Biochemist: The target is a helix-turn-helix transcriptional regulator from Mycobacteriales.

Target sequence: MRWLDVSTENCSVQAALDVVGAKWSMLVIREMFNGVHRFDEMQQHVGISEAVLSRRLRELQDAGLVESIQYREPGMRTRREYRLTAAGLDLFPVLIALLNWGDKHRAPVGGGSWQVRHRDCGEQVAAVVACPAHPGVALDHRDTVTNAGPTAVGTSNRSSDCQIES

Starting minibinder: MSEEELRKELKEELEFIYDDPNITVEKISEEERFDEEGYTVIKYEVKDKNGNVIKTLWLLLNPEGEIFAHSSDLDEVIEVVIEDIENA

Predicted structure:
Amino acid sequence: MRWLDVSTENCSVQAALDVVGAKWSMLVIREMFNGVHRFDEMQQHVGISEAVLSRRLRELQDAGLVESIQYREPGMRTRREYRLTAAGLDLFPVLIALLNWGDKHRAPVGGGSWQVRHRDCGEQVAAVVACPAHPGVALDHRDTVTNAGPTAVGTSNRSSDCQIES
Amino acid sequence: MSEEELRKELKEELEFIYDDPNITVEKISEEERFDEEGYTVIKYEVKDKNGNVIKTLWLLLNPEGEIFAHSSDLDEVIEVVIEDIENA
């Protein structure tokens, strides 16, 4: 099946970007991976406006990536904290891939401002594409093929994606 | 959303920010901004239990009447509308 014969409807990449593709969304997620859970601390550290942060957190909660919980230590006032759900935690490889790409292509001379390292050995972590059947082999795009998935729909003759004639 | 639903949701958000269950929210004005786009901006005053104004808050409703964003700074709310229009 040719790529152009499949509608972009139900594309998982598009579905992901609908949730995290807005400016700031992945940076807010970055804060939660780094133990920042309070609204005011996120706002200050990211340098994001209150309006934009409130909007991003609402979007992430609606998408099931973030939840809010009440937290209170003895002798302290109740605080609301924002935390990643299981689905939100699955974005860690995406965050690392963005960091790796940014360090390579957009960092100031001398490197980026922060590093993520393996806790046990201290090496900087990298996001790699691997085949589950060959886990020691990093792949690039030339090592892959793209096929229609279970929810693929065909295009019509009146769209930019023509029907398959053969 | 109804006015009561908006006030309840807004009060719950503010209780977490201030950690004070006695915070009250009073509507001061409602202004249709970006009339061609259908956004609504509502100004609230946030008061403590003694009636002192401790914060001014701006609430942004989308064309469907749902809470879209909030801020203590009106210009920030305007920026969110502009961003949403540009990304639509």

Structural biologist: The structures and the effect of every change are inferred from computed predictions, not measured.

Biochemist: Would I67E, in a binder loop, and F68Q, in its fourth strand, likely compromise its hold on the target?

Structural biologist: Yes, the predicted hold weakens. Neither the start nor this variant has a reliable placement on the target, so contacts cannot explain why. The start remains the working design.

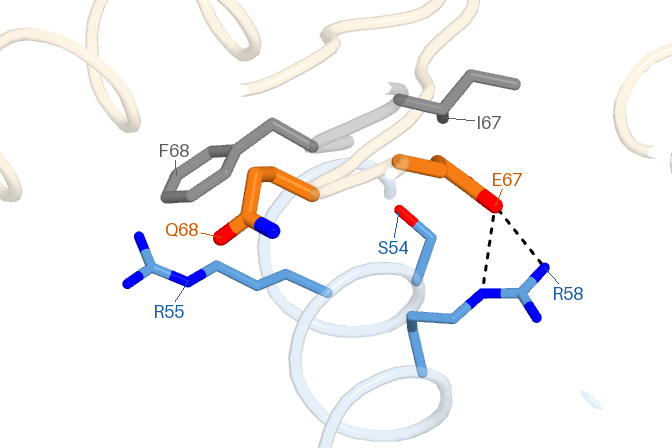
I67E and F68Q are shown with old side chains in gray, new ones in orange, and target Ser54, Arg55 and Arg58 in blue. Here and below, any dashes link polar atoms that lie close in one sampled model; the discussion ignores those that don't recur across predictions.

Biochemist: What is the impact of pairing F68Q with V80F, in the binder's second helix?

Structural biologist: Predicted binding strength decreases, and the placement is still uncertain. Both variants so far remove the binder's Phe68 ring, but neither isolates that loss.

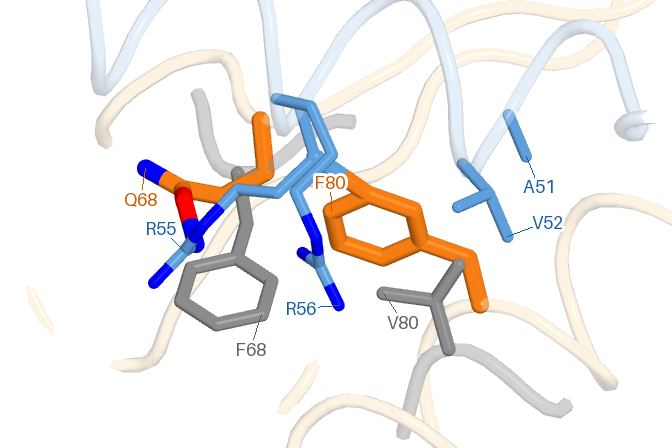
V80F and F68Q appear with target Ala51, Val52, Arg55 and Arg56.

Biochemist: If D19Q in a loop, L57K in the third strand and S71H in the fourth were the only differences, would binding remain the same?

Structural biologist: No, it is expected to decrease. Without a dependable model of the complex, I cannot assign a cause.

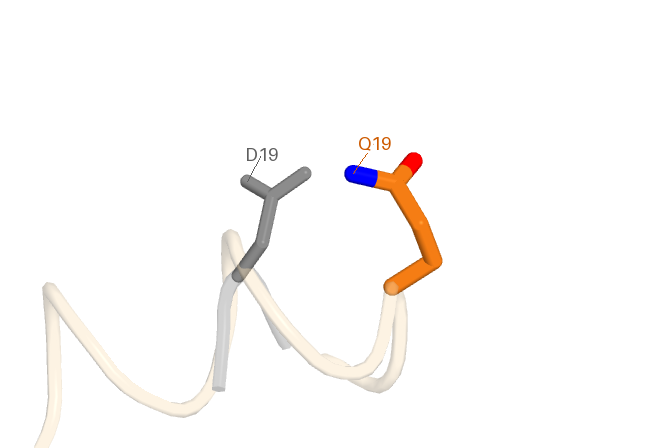
D19Q is shown with no target residue near enough to draw.

Biochemist: Would you expect E13Q, in the first helix, together with D19V to help the binder engage?

Structural biologist: No, they are predicted to hinder engagement. Removing two negative charges might suit this arginine-rich target poorly, but the docking is too uncertain to tell.

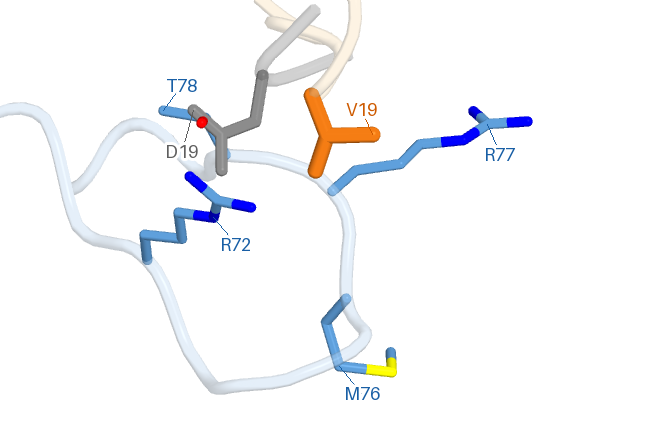
D19V is shown near target Arg72, Met76, Arg77 and Thr78, with the old binder overlaid on the new pose.

Biochemist: What's the verdict on F16E, in the first helix, with V80L?

Structural biologist: Favorable: predicted binding is stronger, and this becomes the working design. The binder now has a well-defined position. Its Glu16 rests against target Arg79 and Arg80 and hydrogen bonds to the Arg80 backbone, while its Leu80 lies against target Ala51 and Arg55. Glutamate plausibly suits those arginines despite the target's nearby Asp40, and leucine reaches farther than valine. Either change, or both, could be responsible.

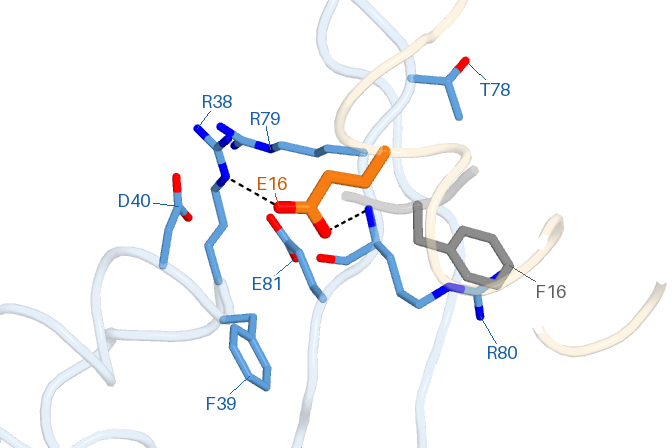
F16E appears with target Arg38, Phe39, Asp40, Arg79 and Arg80.

Biochemist: Binder Asp19 now forms a salt bridge with target Arg72, touches Arg77 and Thr78, and hydrogen bonds to the Thr78 backbone. Does D19Q alone strengthen or weaken the complex?

Structural biologist: It weakens the modelled complex, and the placement becomes uncertain again. Glutamine is neutral and longer, so aspartate's charge, its short reach or both probably matter. Asp19 stays.

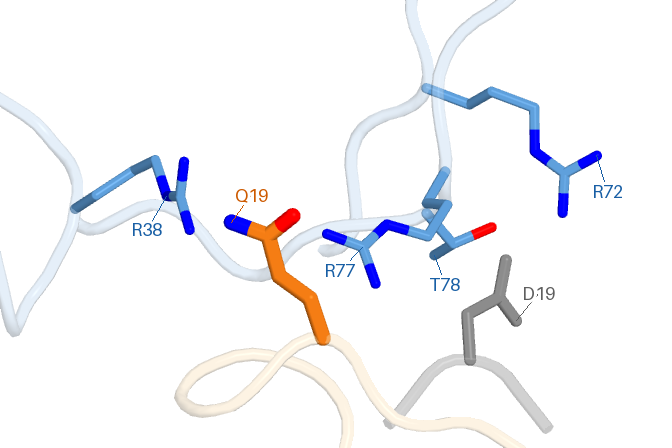
D19Q is overlaid on the earlier pose beside target Arg38, Arg72, Arg77 and Thr78.

Biochemist: Binder Glu13 makes a salt bridge with target Arg58, and binder Ser71 sits against target Glu50 and Ala51. Would E13W with S71W likely compromise the hold?

Structural biologist: Yes, the predicted hold is far weaker, with no reliable docking. Tryptophan may be too bulky for the serine's space, and the other change removes a charge pair, but their effects cannot be separated.

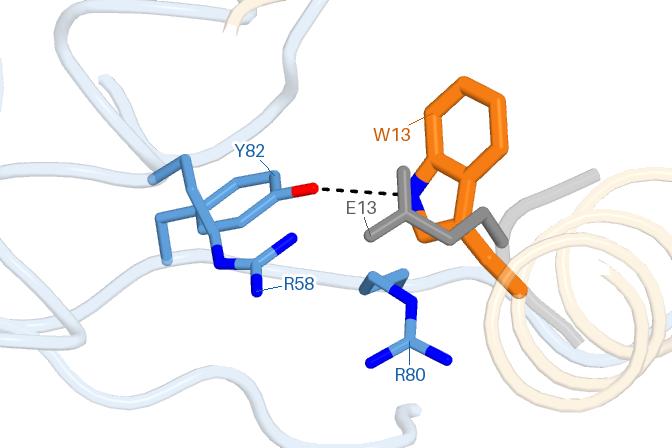
E13W is shown with target Arg58, Arg80 and Tyr82.

Biochemist: Binder Glu16 lies against target Arg79 and Arg80, Lys55 in the binder's third strand grazes target Glu50, and Ser71 is placed as before. What is the impact of E16S, K55I and S71K?

Structural biologist: Computed binding strength falls sharply, and the binder has no clear position. Shortening residue 16 could forfeit the arginine contacts, and lysine could crowd position 71, though no single change is isolated.

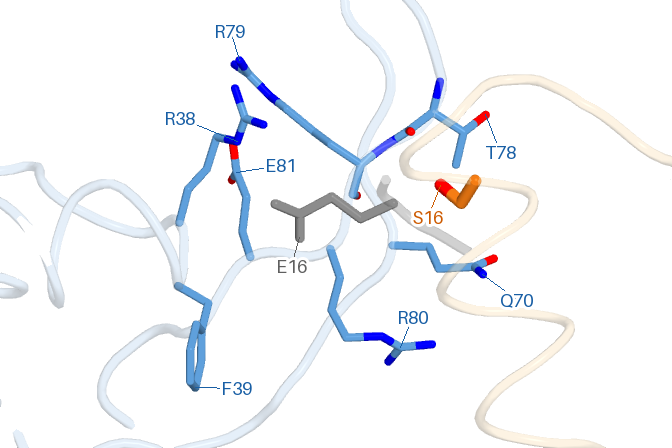
E16S is overlaid on the earlier pose near target Gln70, Thr78, Arg79 and Arg80.

Biochemist: Thr56, in the binder's third strand, has no consistent target contact. If T56V were the only difference, would binding remain the same?

Structural biologist: Yes, it is predicted to stay about the same, so Thr56 is retained. The similarly sized valine makes no lasting contact either. The salt bridge from binder Glu13 to target Arg58 disappears, which suggests that it is dispensable here.

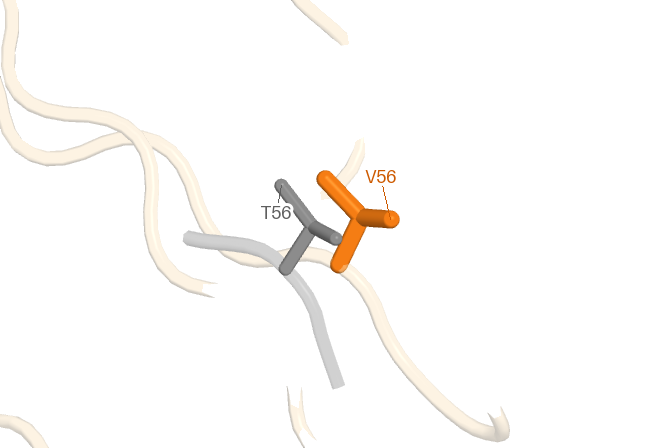
T56V is shown with no target residue within drawing distance.

Biochemist: Would you expect S71A, at the contact with target Glu50 and Ala51, to help when paired with E83D, at a second-helix position with no regular target partner?

Structural biologist: No, modelled engagement suffers and the placement becomes unreliable. Alanine is small, so crowding cannot explain every loss involving binder Ser71. Its hydroxyl may matter, or aspartate, a poorer helix former than glutamate, may unsettle the second helix.

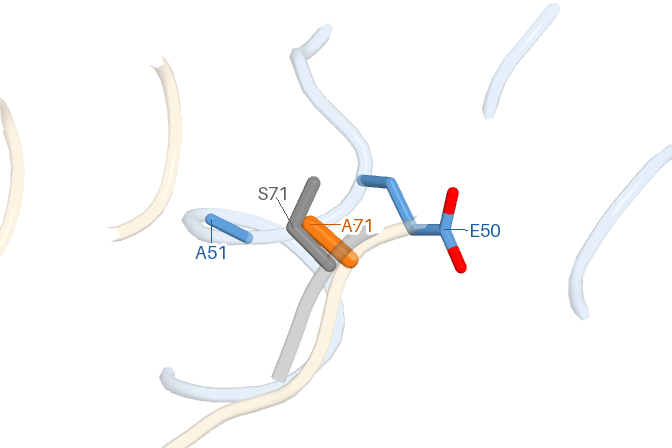
S71A appears beside target Glu50 and Ala51.

Biochemist: In the binder's first helix, Leu6 makes no persistent target contact and Ile17 just brushes target Arg77. What's the verdict on L6K with I17T?

Structural biologist: Favorable: predicted binding is stronger, and both enter the working design. Binder Thr17 now rests on target Phe39, while Lys6 finds no stable partner. The smaller threonine may let the helix settle against that ring, although an indirect contribution from Lys6 remains possible.

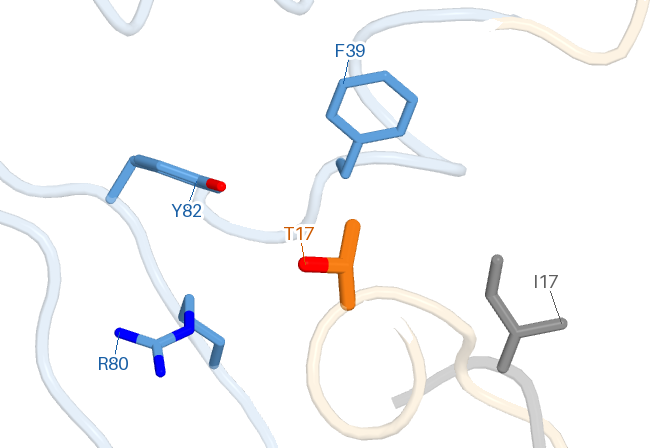
I17T is shown with target Phe39, Arg80 and Tyr82, with the old binder overlaid on the new pose.

Biochemist: His70, in the binder's fourth strand, lies against target Phe39 and Ser54, and its backbone hydrogen bonds to Ser54 and the Ala51 backbone. Does H70F strengthen or weaken the complex?

Structural biologist: It greatly strengthens the predicted complex and is carried forward. Phe70 keeps those contacts except for the Ala51 bond. Binder Tyr18 also gains contact with target Phe39 and Glu50, including a hydrogen bond to Glu50. The more hydrophobic ring probably suits Phe39 better and helps an aromatic cluster form around it.

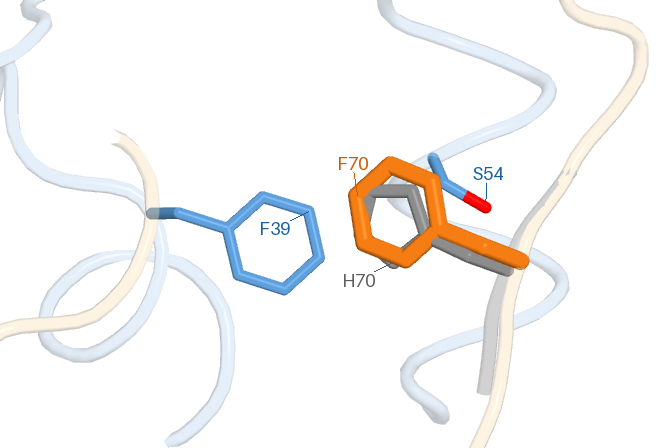
H70F appears with target Phe39 and Ser54.

Biochemist: Binder Asp19 now forms a salt bridge with target Arg38, touches the like-charged Asp40, and hydrogen bonds through its backbone to Asp40 and Arg79. Asp84, in the binder's second helix, pairs with target Arg55. Would D19E with D84N likely compromise the hold?

Structural biologist: Yes, the expected loss is large, so neither is kept. Glu19 only skims target Arg38 and Arg79, and Asn84 hardly reaches Arg55. Binder Glu15 also loses its salt bridge to target Arg77, and binder Tyr18 its backbone bond to target Arg79. Both changes look conservative, but one probably misplaces a charge and the other removes one.

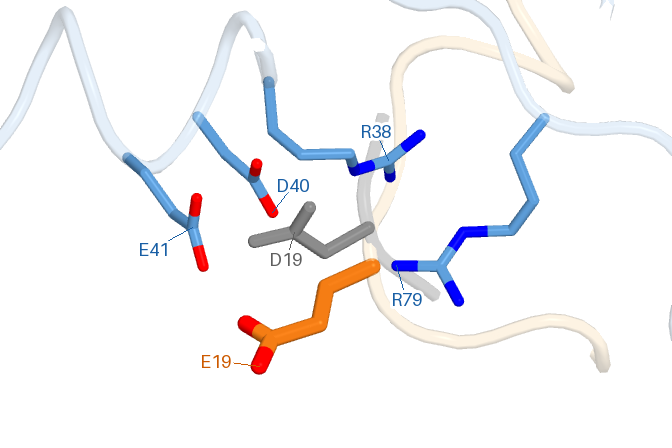
D19E is shown among target Arg38, Asp40, Glu41 and Arg79.

Biochemist: Binder Leu10 in the first helix, Lys27 in a loop and Glu36 in the first strand all lack sustained target contact. What is the impact of L10Q, K27N and E36F?

Structural biologist: Predicted binding strength increases, and all three join the working design. None of the new residues engages the target consistently. Elsewhere, binder Glu76 gains contact with target Ser49 and a hydrogen bond to the Glu50 backbone. Binder Glu15 trades its salt bridge with target Arg77 for simple packing, and binder Tyr18 and Asp19 lose backbone bonds to target Arg38 and Arg79, respectively. These mixed shifts don't clearly explain the gain.

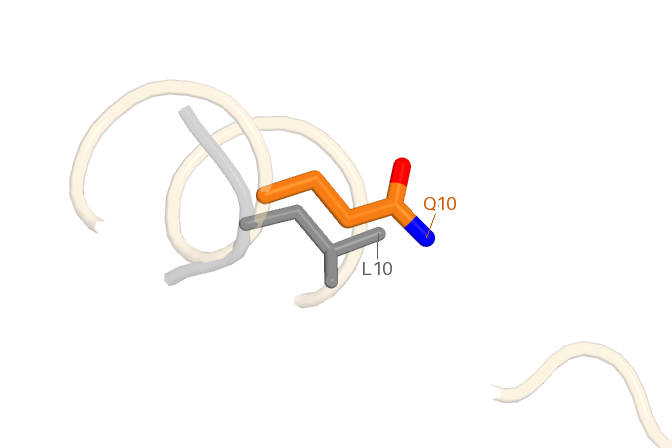
L10Q is shown with no target residue close enough to include.

Biochemist: Binder Phe68 leans on target Arg55 and hydrogen bonds to it through its backbone. If F68Y were the only difference, would binding remain the same?

Structural biologist: Yes, modelled binding is essentially unchanged, so Phe68 stays. Tyrosine makes the same contacts, and its added hydroxyl apparently contributes little.

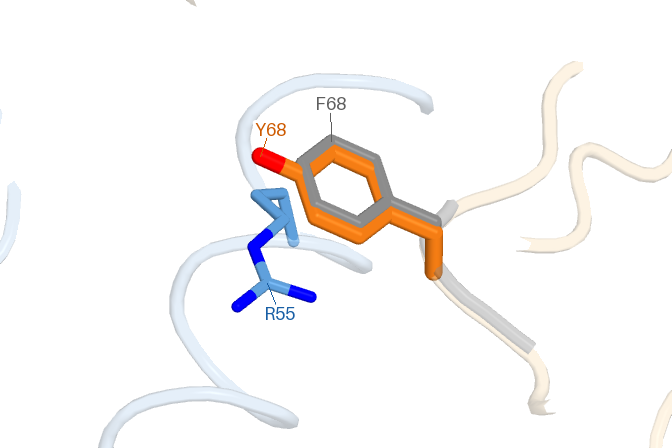
F68Y appears beside target Arg55.

Biochemist: Which design is best overall?

Structural biologist: The one carrying L6K, L10Q, F16E, I17T, K27N, E36F, H70F and V80L. It is predicted to bind far better than the start, with a confidently modelled interface.

Final sequence: MSEEEKRKEQKEELEETYDDPNITVENISEEERFDFEGYTVIKYEVKDKNGNVIKTLWLLLNPEGEIFAFSSDLDEVIELVIEDIENA

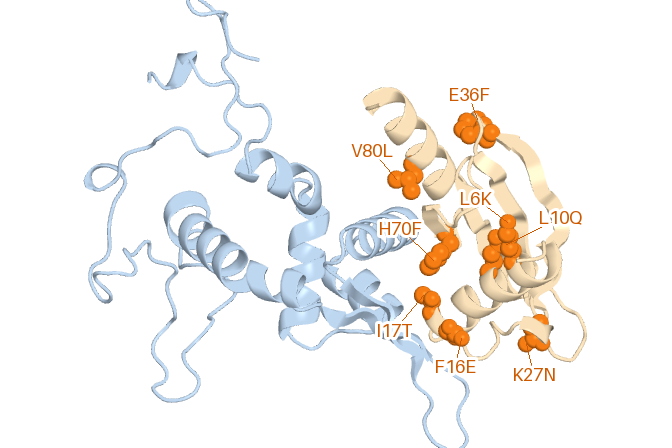
The final complex shows the target in pale blue and the binder in pale orange, with side chains that differ from the start as orange spheres.

Biochemist: What does this target want from a binder?

Structural biologist: The predictions favor close packing around target Phe39, supplied by binder Thr17, Tyr18 and Phe70. The nonpolar ring at 70 has the clearest support, since it brings a large gain on its own.

They also favor acidic side chains facing the target's arginines. In the final model, binder Glu16 pairs with target Arg80, binder Asp19 with target Arg38 and Arg79, and binder Glu13, perhaps less importantly, with target Arg58.

Along the target helix bearing Glu50, Ala51 and Arg55, the favored binder has an aromatic ring at 68, serine at 71 and leucine at 80, with hydrogen bonds from its Ser72 and Glu76.

The predictions argue against lengthening or neutralizing binder Asp19. They also suggest leaving its Glu16, Ser71 and Asp84 alone and keeping the ring at 68, although those warnings come only from variants with several changes at once.